# Mutating a nanobody against a frog NTR domain-containing protein

The target is an NTR domain-containing protein from Engystomops pustulosus.

Target sequence: MCKNCHPAEIQCRVFYGGPDKSILISTLCSGAVCQCAEGSCPTRRRSVDLKEDRRQFACYSPRVVFGYRVTVVDTRKEEAFTVYTVHINEVLQKHADEKIRAGETRYFYQRSSCKMQLSNNKEYLIMGQDGQTKDQEGRMRYLLESNSWVEELAGPQVCKATRNRNACNEMTNFIDDYREHGCKV

Starting nanobody, numbered sequentially along the chain: EVQLLESGGGLVQAGDSLRLSCAASGRTSSILSTGWFRQAPGKEREFVAAISVVRDRTYYADSVKGRFTISRDNAKNTVYLQMNSLKPEDTAIYYCAASTTAYLDEIKDEDYYQYWGQGTQVTVSS

Computed backbone of the complex, before any changes:
């Protein structure tokens, strides 16, 4: 174990799992940095009342490296983390997770100290910077932090209401544009 | 951009089985859920069954559980409704519907689906 790491070594273990505990990752500190991610918490956004600009976040703050539409299929607690199992509905943009395809399962980790909660059976847009963290088996692990965009998408019934029409149009327009063009103008 | 075509309807006797097919064409990769609805004369259209791409989860109306089975064949872009132990009250026009979403809490609601077939008649005589 790295002696220069903050006592949050447990929380860092998610990124670089121990030999037989692939979900808990130890941080390697061979003269280097235990960078437990900042510990800042992700925020759950909702399409129906979104005030932030999706494109500004995805492309200019700094540019995210992946974007997925997902459905949360399971939620479990693992010591310092809440772990969301998600079904990948659509890959809008990808980076280091080269084998990701629609239909596959991925695991998204949130520190248990954070208050955000995702709900099973709801669809989300997730965009972020992580996507390179792997366990010892080479399986991808995603950490949700303040640099993650986590947005509960509006379902079709909600979008039927006139008060939600503009928000739903903006949601749909961004997703269609991002799928086709990414951050290109 | 998605077109749905139902087939397999017809006239059968109570106790018989029938398999409906819903063939999708167009942007079929965008389909995340497929459902079956039915409408009997003089009644509102009602949910029958649905299947999602999310772990092939299936959903059924209480009135058909145990008798109907929904399944999907991705190679053919086709969803099937196997209807066993048919009853006269199953007589209806059956509609196939598709959604480009996987917000599964809404899957039994008609408004969840953006694309609809023209329907196929199923008649069950006693």
């Amino acid at each position: 174990m790295c002696k220069n790491c903050h006592p949050a070594e447990i929380q860092c273990r998610v990124f670089y799992g121990g030999p037989d505990k692939s979900i808990l990752i130890s941080t390697l500190c061979s003269g280097a940095v235990c960078q437990c991610a900042e510990g800042s918490c992700p925020t759950r956004r909702r399409s129906v009342d979104l005030k932030e600009d999706r494109r500004q976040f995805a492309c200019y703050s700094p540019r995210v490296v992946f974007g997925y539409r997902v459905t949360v299929v399971d939620t479990r607690k693992e010591e310092a983390f809440t772990v969301y199992t998600v079904h990948i509905n659509e890959v809008l943009q990808k980076h280091a997770d080269e084998k990701i395809r629609a239909g596959e399962t991925r695991y998204f980790y949130q520190r248990s100290s954070c208050k955000m909660q995702l709900s099973n059976n709801k669809e989300y847009l997730i965009m972020g910077q992580d996507g390179q963290t792997k366990d010892q088996e080479g399986r991808m692990r995603y950490l949700l932090e303040s640099n993650s965009w986590v947005e509960e998408l509006a379902g079709p019934q909600v979008c039927k209401a006139t008060r939600n029409r503009n928000a739903c149009n903006e949601m749909t327009n961004f997703i269609d544009d991002y799928r086709e063009h990414g951050c290109k103008v | 951009e998605v077109q749905l075509l139902e087939s397999g309807g017809g006239l059968v006797q109570a106790g018989d089985s029938l398999r409906l097919s819903c063939a999708a064409s167009g942007r079929t990769s965008s389909i995340l859920s497929t459902g079956w609805f039915r409408q009997a004369p003089g009644k509102e259209r009602e949910f029958v069954a649905a299947i999602s791409v999310v772990r092939d989860r299936t959903y059924y109306a209480d009135s058909v559980k145990g008798r109907f089975t929904i399944s999907r064949d991705n190679a053919k872009n086709t969803v099937y409704l196997q209807m066993n132990s048919l009853k006269p009250e199953d007589t209806a026009i059956y509609y196939c519907a598709a959604s480009t979403t996987a917000y599964l809490d809404e899957i039994k609601d008609e408004d969840y689906y953006q694309y609809w077939g023209q329907g196929t008649q199923v008649t069950v005589s006693s």

Every effect on binding described here comes from computation on modelled structures, and none has been measured in the laboratory.

Variant 1. The mutation D109→L, in the nanobody's CDR3, is predicted to boost binding. The original aspartate only grazes target Q157, which lies in a helix, whereas leucine rests against it. Glutamine has a polar tip but a hydrocarbon stem, and leucine may cover that stem without the cost of pulling a charge out of water. This variant becomes the parent, the design on which further mutations are made.

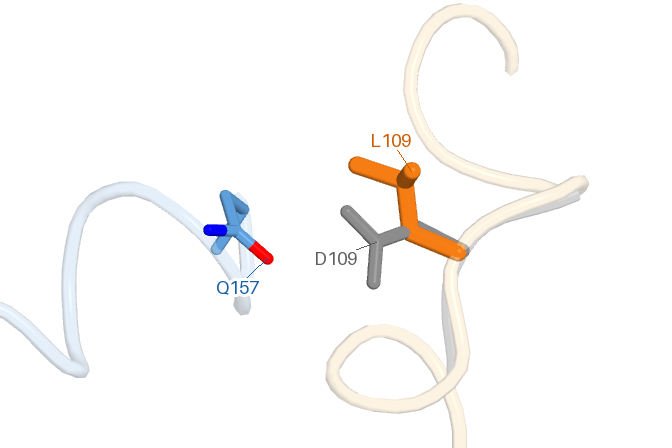
D109→L beside target Q157, with the old side chain in gray, the new one in orange and target residues in blue. Throughout, dashed lines are the polar contacts of just the one model drawn; the description keeps to bonds found in a majority of the models.

Variant 2. With L32→N in CDR1, predicted binding is much weaker. The parent's leucine lies against N89 on a target strand, and asparagine hardly reaches it. Nanobody V53 also loses its packing against target H87, and new contacts elsewhere, including a salt bridge from nanobody D105 to target K122, do not compensate. Although N89 is polar, it seems better served by a nonpolar neighbor than by another amide. The parent keeps L32.

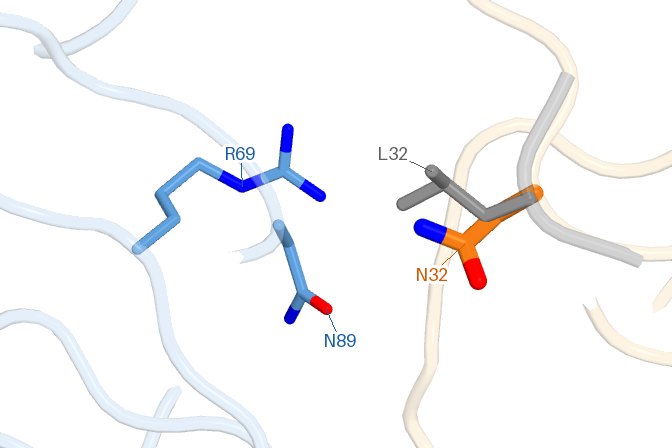
L32→N, shown with target R69 and N89.

Variant 3. Y103→E, in CDR3, leaves predicted binding about the same. Tyrosine lies against target K122, E123 and G155 and hydrogen-bonds to target E152. Glutamate gives up the G155 and E152 contacts, but forms a salt bridge with K122 and a hydrogen bond to the E123 backbone. The gains and losses appear to cancel, so the aromatic ring looks dispensable. The mutation is not carried forward.

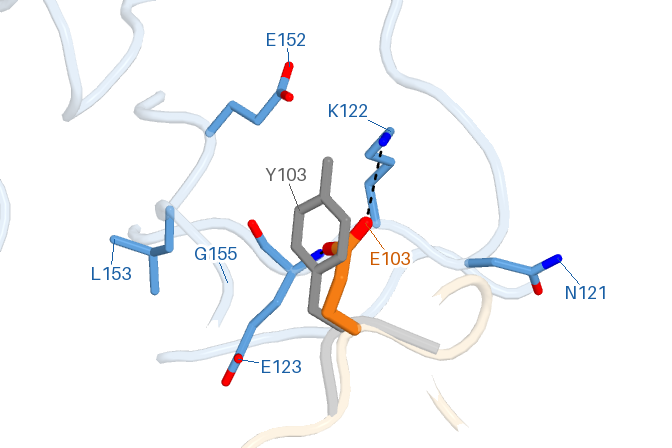
Y103→E among target residues including K122, E123, E152 and G155.

Variant 4. For L104→F, also in CDR3, the predicted effect is strongly negative. The parent's leucine nestles against target T71 and N121, while its backbone hydrogen-bonds to the backbone of N121. With phenylalanine, the nanobody has no reliable modelled position on the target, so new contacts cannot be described. One possibility is that the larger, rigid ring cannot fit while the backbones stay paired. L104 remains.

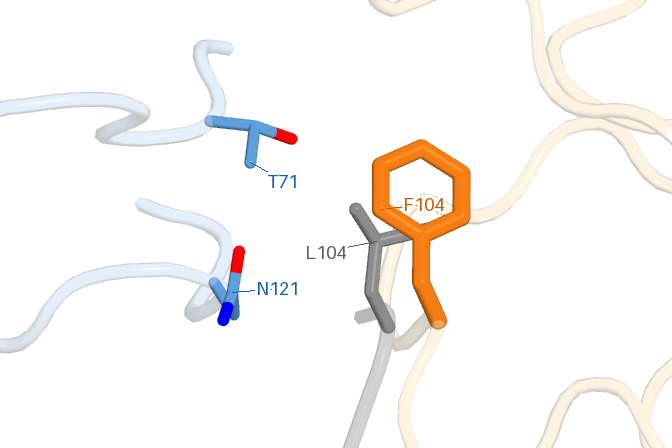
L104→F, shown with target T71 and N121.

Variant 5. R55→L, in CDR2, makes no appreciable difference to predicted binding. Arginine and leucine both lean on V73, in a target strand. Valine offers only a nonpolar side chain, so arginine probably contributes through its hydrocarbon stem, which leucine can replace. The parent is unchanged.

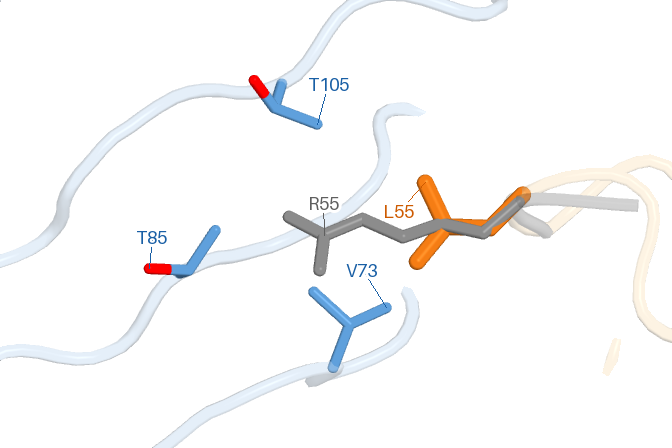
R55→L, shown with target V73, T85 and T105.

Variant 6. The CDR2 pair V54→I/R57→S is expected to hurt binding considerably. Isoleucine keeps valine's contacts with target T71 and H87 and also reaches V73. Serine, however, makes no lasting contact, forfeiting arginine's hydrogen bonds to target N121 and the V73 backbone. Nanobody V53 and L104 also lose their packing against H87 and T71, respectively. Either the missing arginine or crowding by isoleucine could be responsible, and neither mutation is kept.

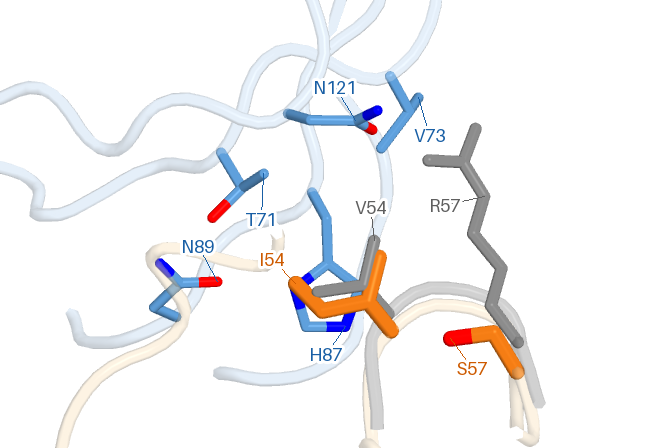
V54→I/R57→S, shown with target residues including T71, V73, H87 and N121.

Variant 7. L104→I is predicted to diminish binding sharply. The model no longer settles on a binding arrangement, leaving nothing dependable in place of leucine's contacts with target T71 and N121. Isoleucine matches leucine in size and hydrophobicity but branches closer to the backbone. Read alongside variant 4, this suggests that the site selects for shape as well as nonpolar character. The parent retains leucine.

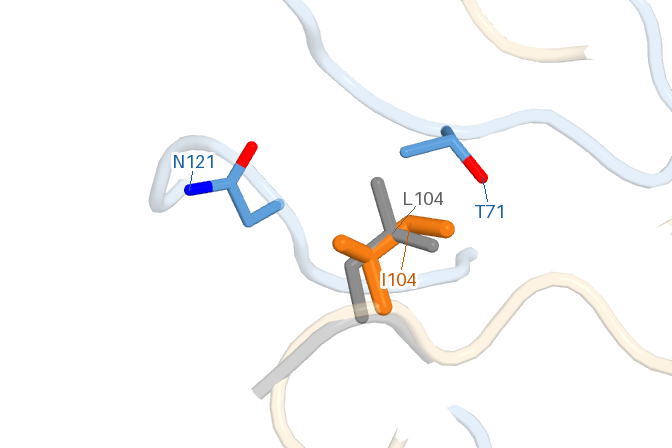
L104→I, shown with target T71 and N121.

Variant 8. Predicted binding is far weaker with L32→G. Glycine removes the side chain that met target N89, and the nanobody's placement becomes uncertain. Added flexibility in CDR1 may contribute, but the simplest reading of this result and variant 2 is that the position benefits from nonpolar bulk. L32 stays.

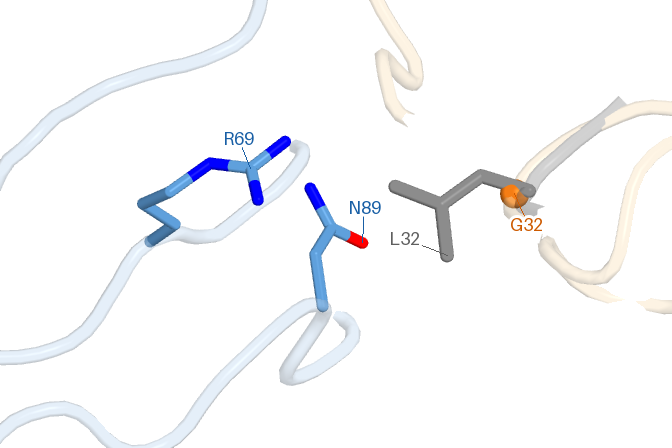
L32→G, shown with target R69 and N89.

Variant 9. Combining R55→G in CDR2 with E106→K in CDR3 has a large negative predicted effect. In the parent, R55 touches target V73, while E106 lies against target G155 and Q157 and hydrogen-bonds to the Q157 backbone. The variant yields no trustworthy complex. Glycine cannot cover V73, and lysine cannot accept a hydrogen bond as glutamate does near the start of the target helix. Either change could matter, and both are discarded.

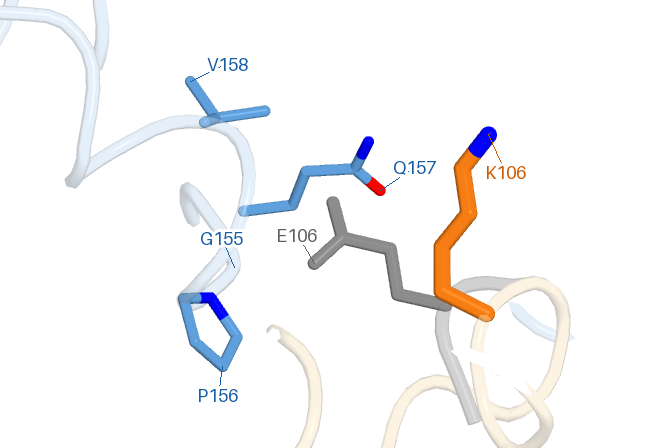
E106→K beside target G155, P156, Q157 and V158.

Variant 10. L104→R/D111→Y, both in CDR3, is expected to hurt binding greatly. The pair puts a long, charged side chain where leucine met target T71 and N121, and removes the aspartate that lay against the positively charged target K160. No convincing arrangement emerges from the model. Because position 104 has already proved sensitive, this says little about tyrosine at 111. The parent stands.

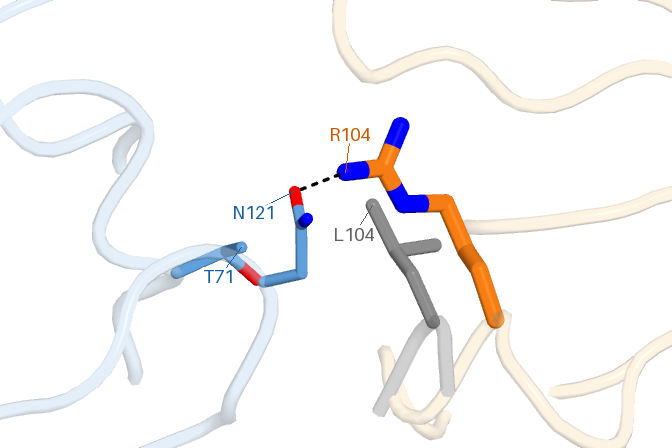
L104→R, shown with target T71 and N121.

Variant 11. With L104→F/Y112→N in CDR3, predicted binding is much weaker. The parent's L104 contacts target T71 and N121, and its Y112 rests on target P156, but the variant cannot be placed with confidence. L104→F had a similarly severe effect alone, so the importance of the tyrosine cannot be judged here. Neither mutation is retained.

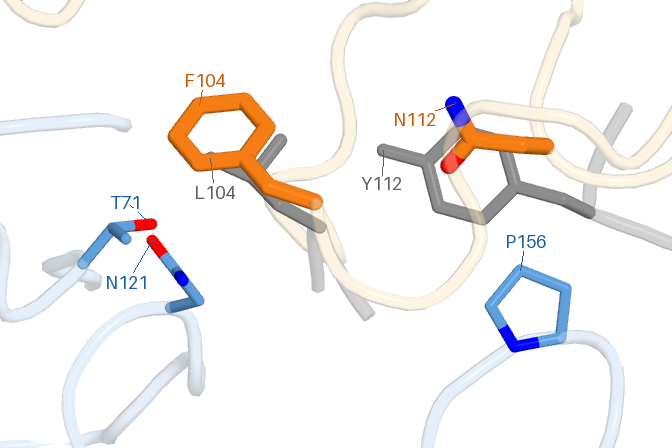
L104→F/Y112→N, shown with target T71, N121 and P156.

Variant 12. The predicted effect of S33→A/T101→R, in CDR1 and CDR3 respectively, is positive. Neither serine nor alanine at 33 makes a persistent target contact. At 101, threonine's contact with target P156 gives way to arginine's salt bridge with target E123 and hydrogen bond to the backbone of target A154. These plausibly outweigh repulsion from target R69, now close by, although an indirect contribution from A33 cannot be excluded. Both mutations enter the new parent.

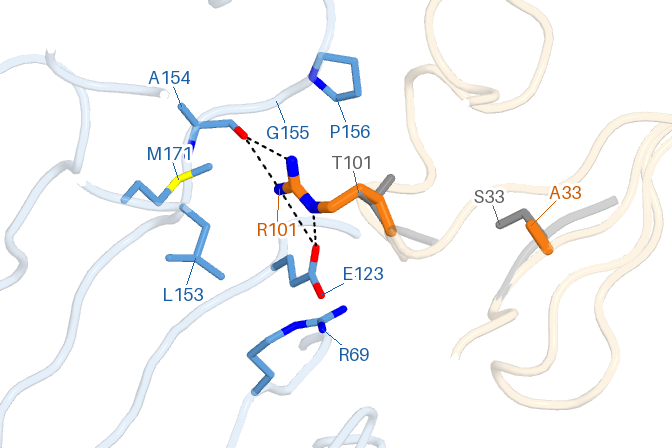
S33→A/T101→R, shown with target residues including R69, E123, A154 and P156.

Variant 13. R55→L/Y103→L, in CDR2 and CDR3, is predicted to boost binding. L55 preserves the contact with target V73. L103 gives up tyrosine's hydrogen bonds to target K122 and E152 and sits against target G155 and P156, where a loop enters the helix. Glycine and proline offer a surface suited to a compact nonpolar side chain. Since R55→L was neutral in variant 5, position 103 is the likelier source of the gain, though that test used an earlier parent. Both mutations are carried forward.

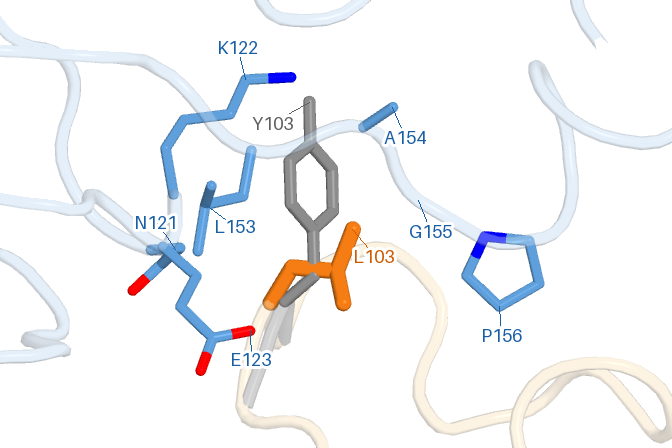
Y103→L among target residues including K122, E123, G155 and P156.

Variant 14. L109→N/Y112→R, in CDR3, is predicted to diminish binding severely. In the parent, L109 covers target Q157, while Y112 now only brushes target P156. The variant has no dependable modelled placement. Losing the leucine that helped in variant 1 may hurt, as may bringing a positive charge toward the helix bearing target K160, but the effects cannot be separated. The parent is kept.

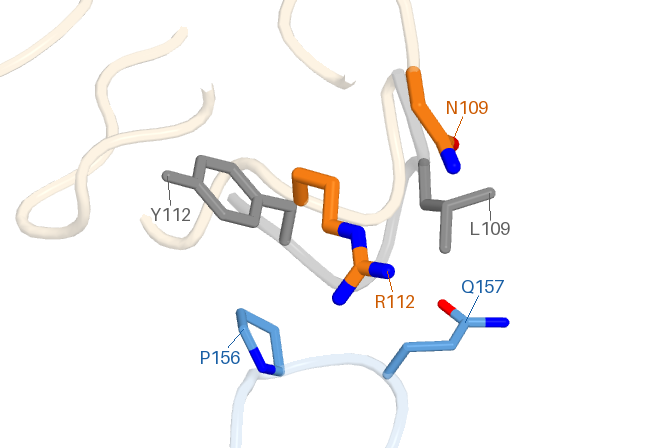
L109→N/Y112→R, shown with target P156 and Q157.

Variant 15. For V53→Y/L104→A, in CDR2 and CDR3, predicted binding is weaker. Valine's backbone hydrogen bond to target H87 disappears, and tyrosine makes only glancing contact there. Alanine still touches target N121 and keeps the backbone pairing, but loses target T71. Nanobody D105 trades its hydrogen bond to N121 for a salt bridge with target K122. A small side chain at 104 thus seems to permit the pairing while leaving the site underfilled, though either mutation could explain the decline. Neither is adopted.

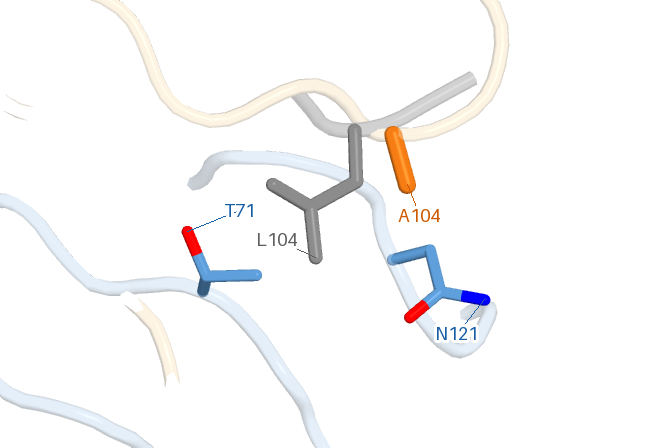
L104→A, shown with target T71 and N121.

The best design is variant 13, which carries S33→A/R55→L/T101→R/Y103→L/D109→L. Its interface is modelled with confidence, and its predicted binding is far stronger than that of the starting nanobody.

Final sequence: EVQLLESGGGLVQAGDSLRLSCAASGRTSSILATGWFRQAPGKEREFVAAISVVLDRTYYADSVKGRFTISRDNAKNTVYLQMNSLKPEDTAIYYCAASTRALLDEIKLEDYYQYWGQGTQVTVSS

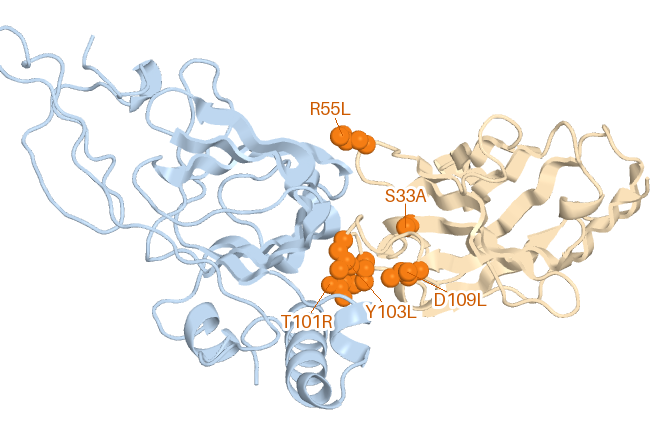
The whole final complex, with the target in pale blue, the nanobody in pale orange and the side chains that differ from the start as orange spheres.

The predictions favor a binder that combines backbone hydrogen bonds to the target's strands with well-fitted nonpolar side chains. The nanobody backbone bonds to target H87 from V53, to R69 from T100, to T71 and E123 from A102, and to N121 from L104. Leucine is preferred at 104 against target T71 and N121, at 32 against N89, and at 109 against Q157. It also appears to suit 103, against G155 and P156, and serves as well as arginine at 55, against V73. Nanobody V54 covers target T71 and H87.

The favored design also has charged side chains with specific partners, although their individual contributions are untested. Nanobody R101 reaches target E123 and A154, R57 and D105 bond to N121, E106 meets the Q157 backbone, and D111 pairs with K160. The predictions argue most clearly against ring-bearing or differently branched replacements for L104, and against a small or polar residue at 32. On the less direct evidence of paired mutations, they also discourage shortening R57, reversing the charge at 106, or making 109 polar again.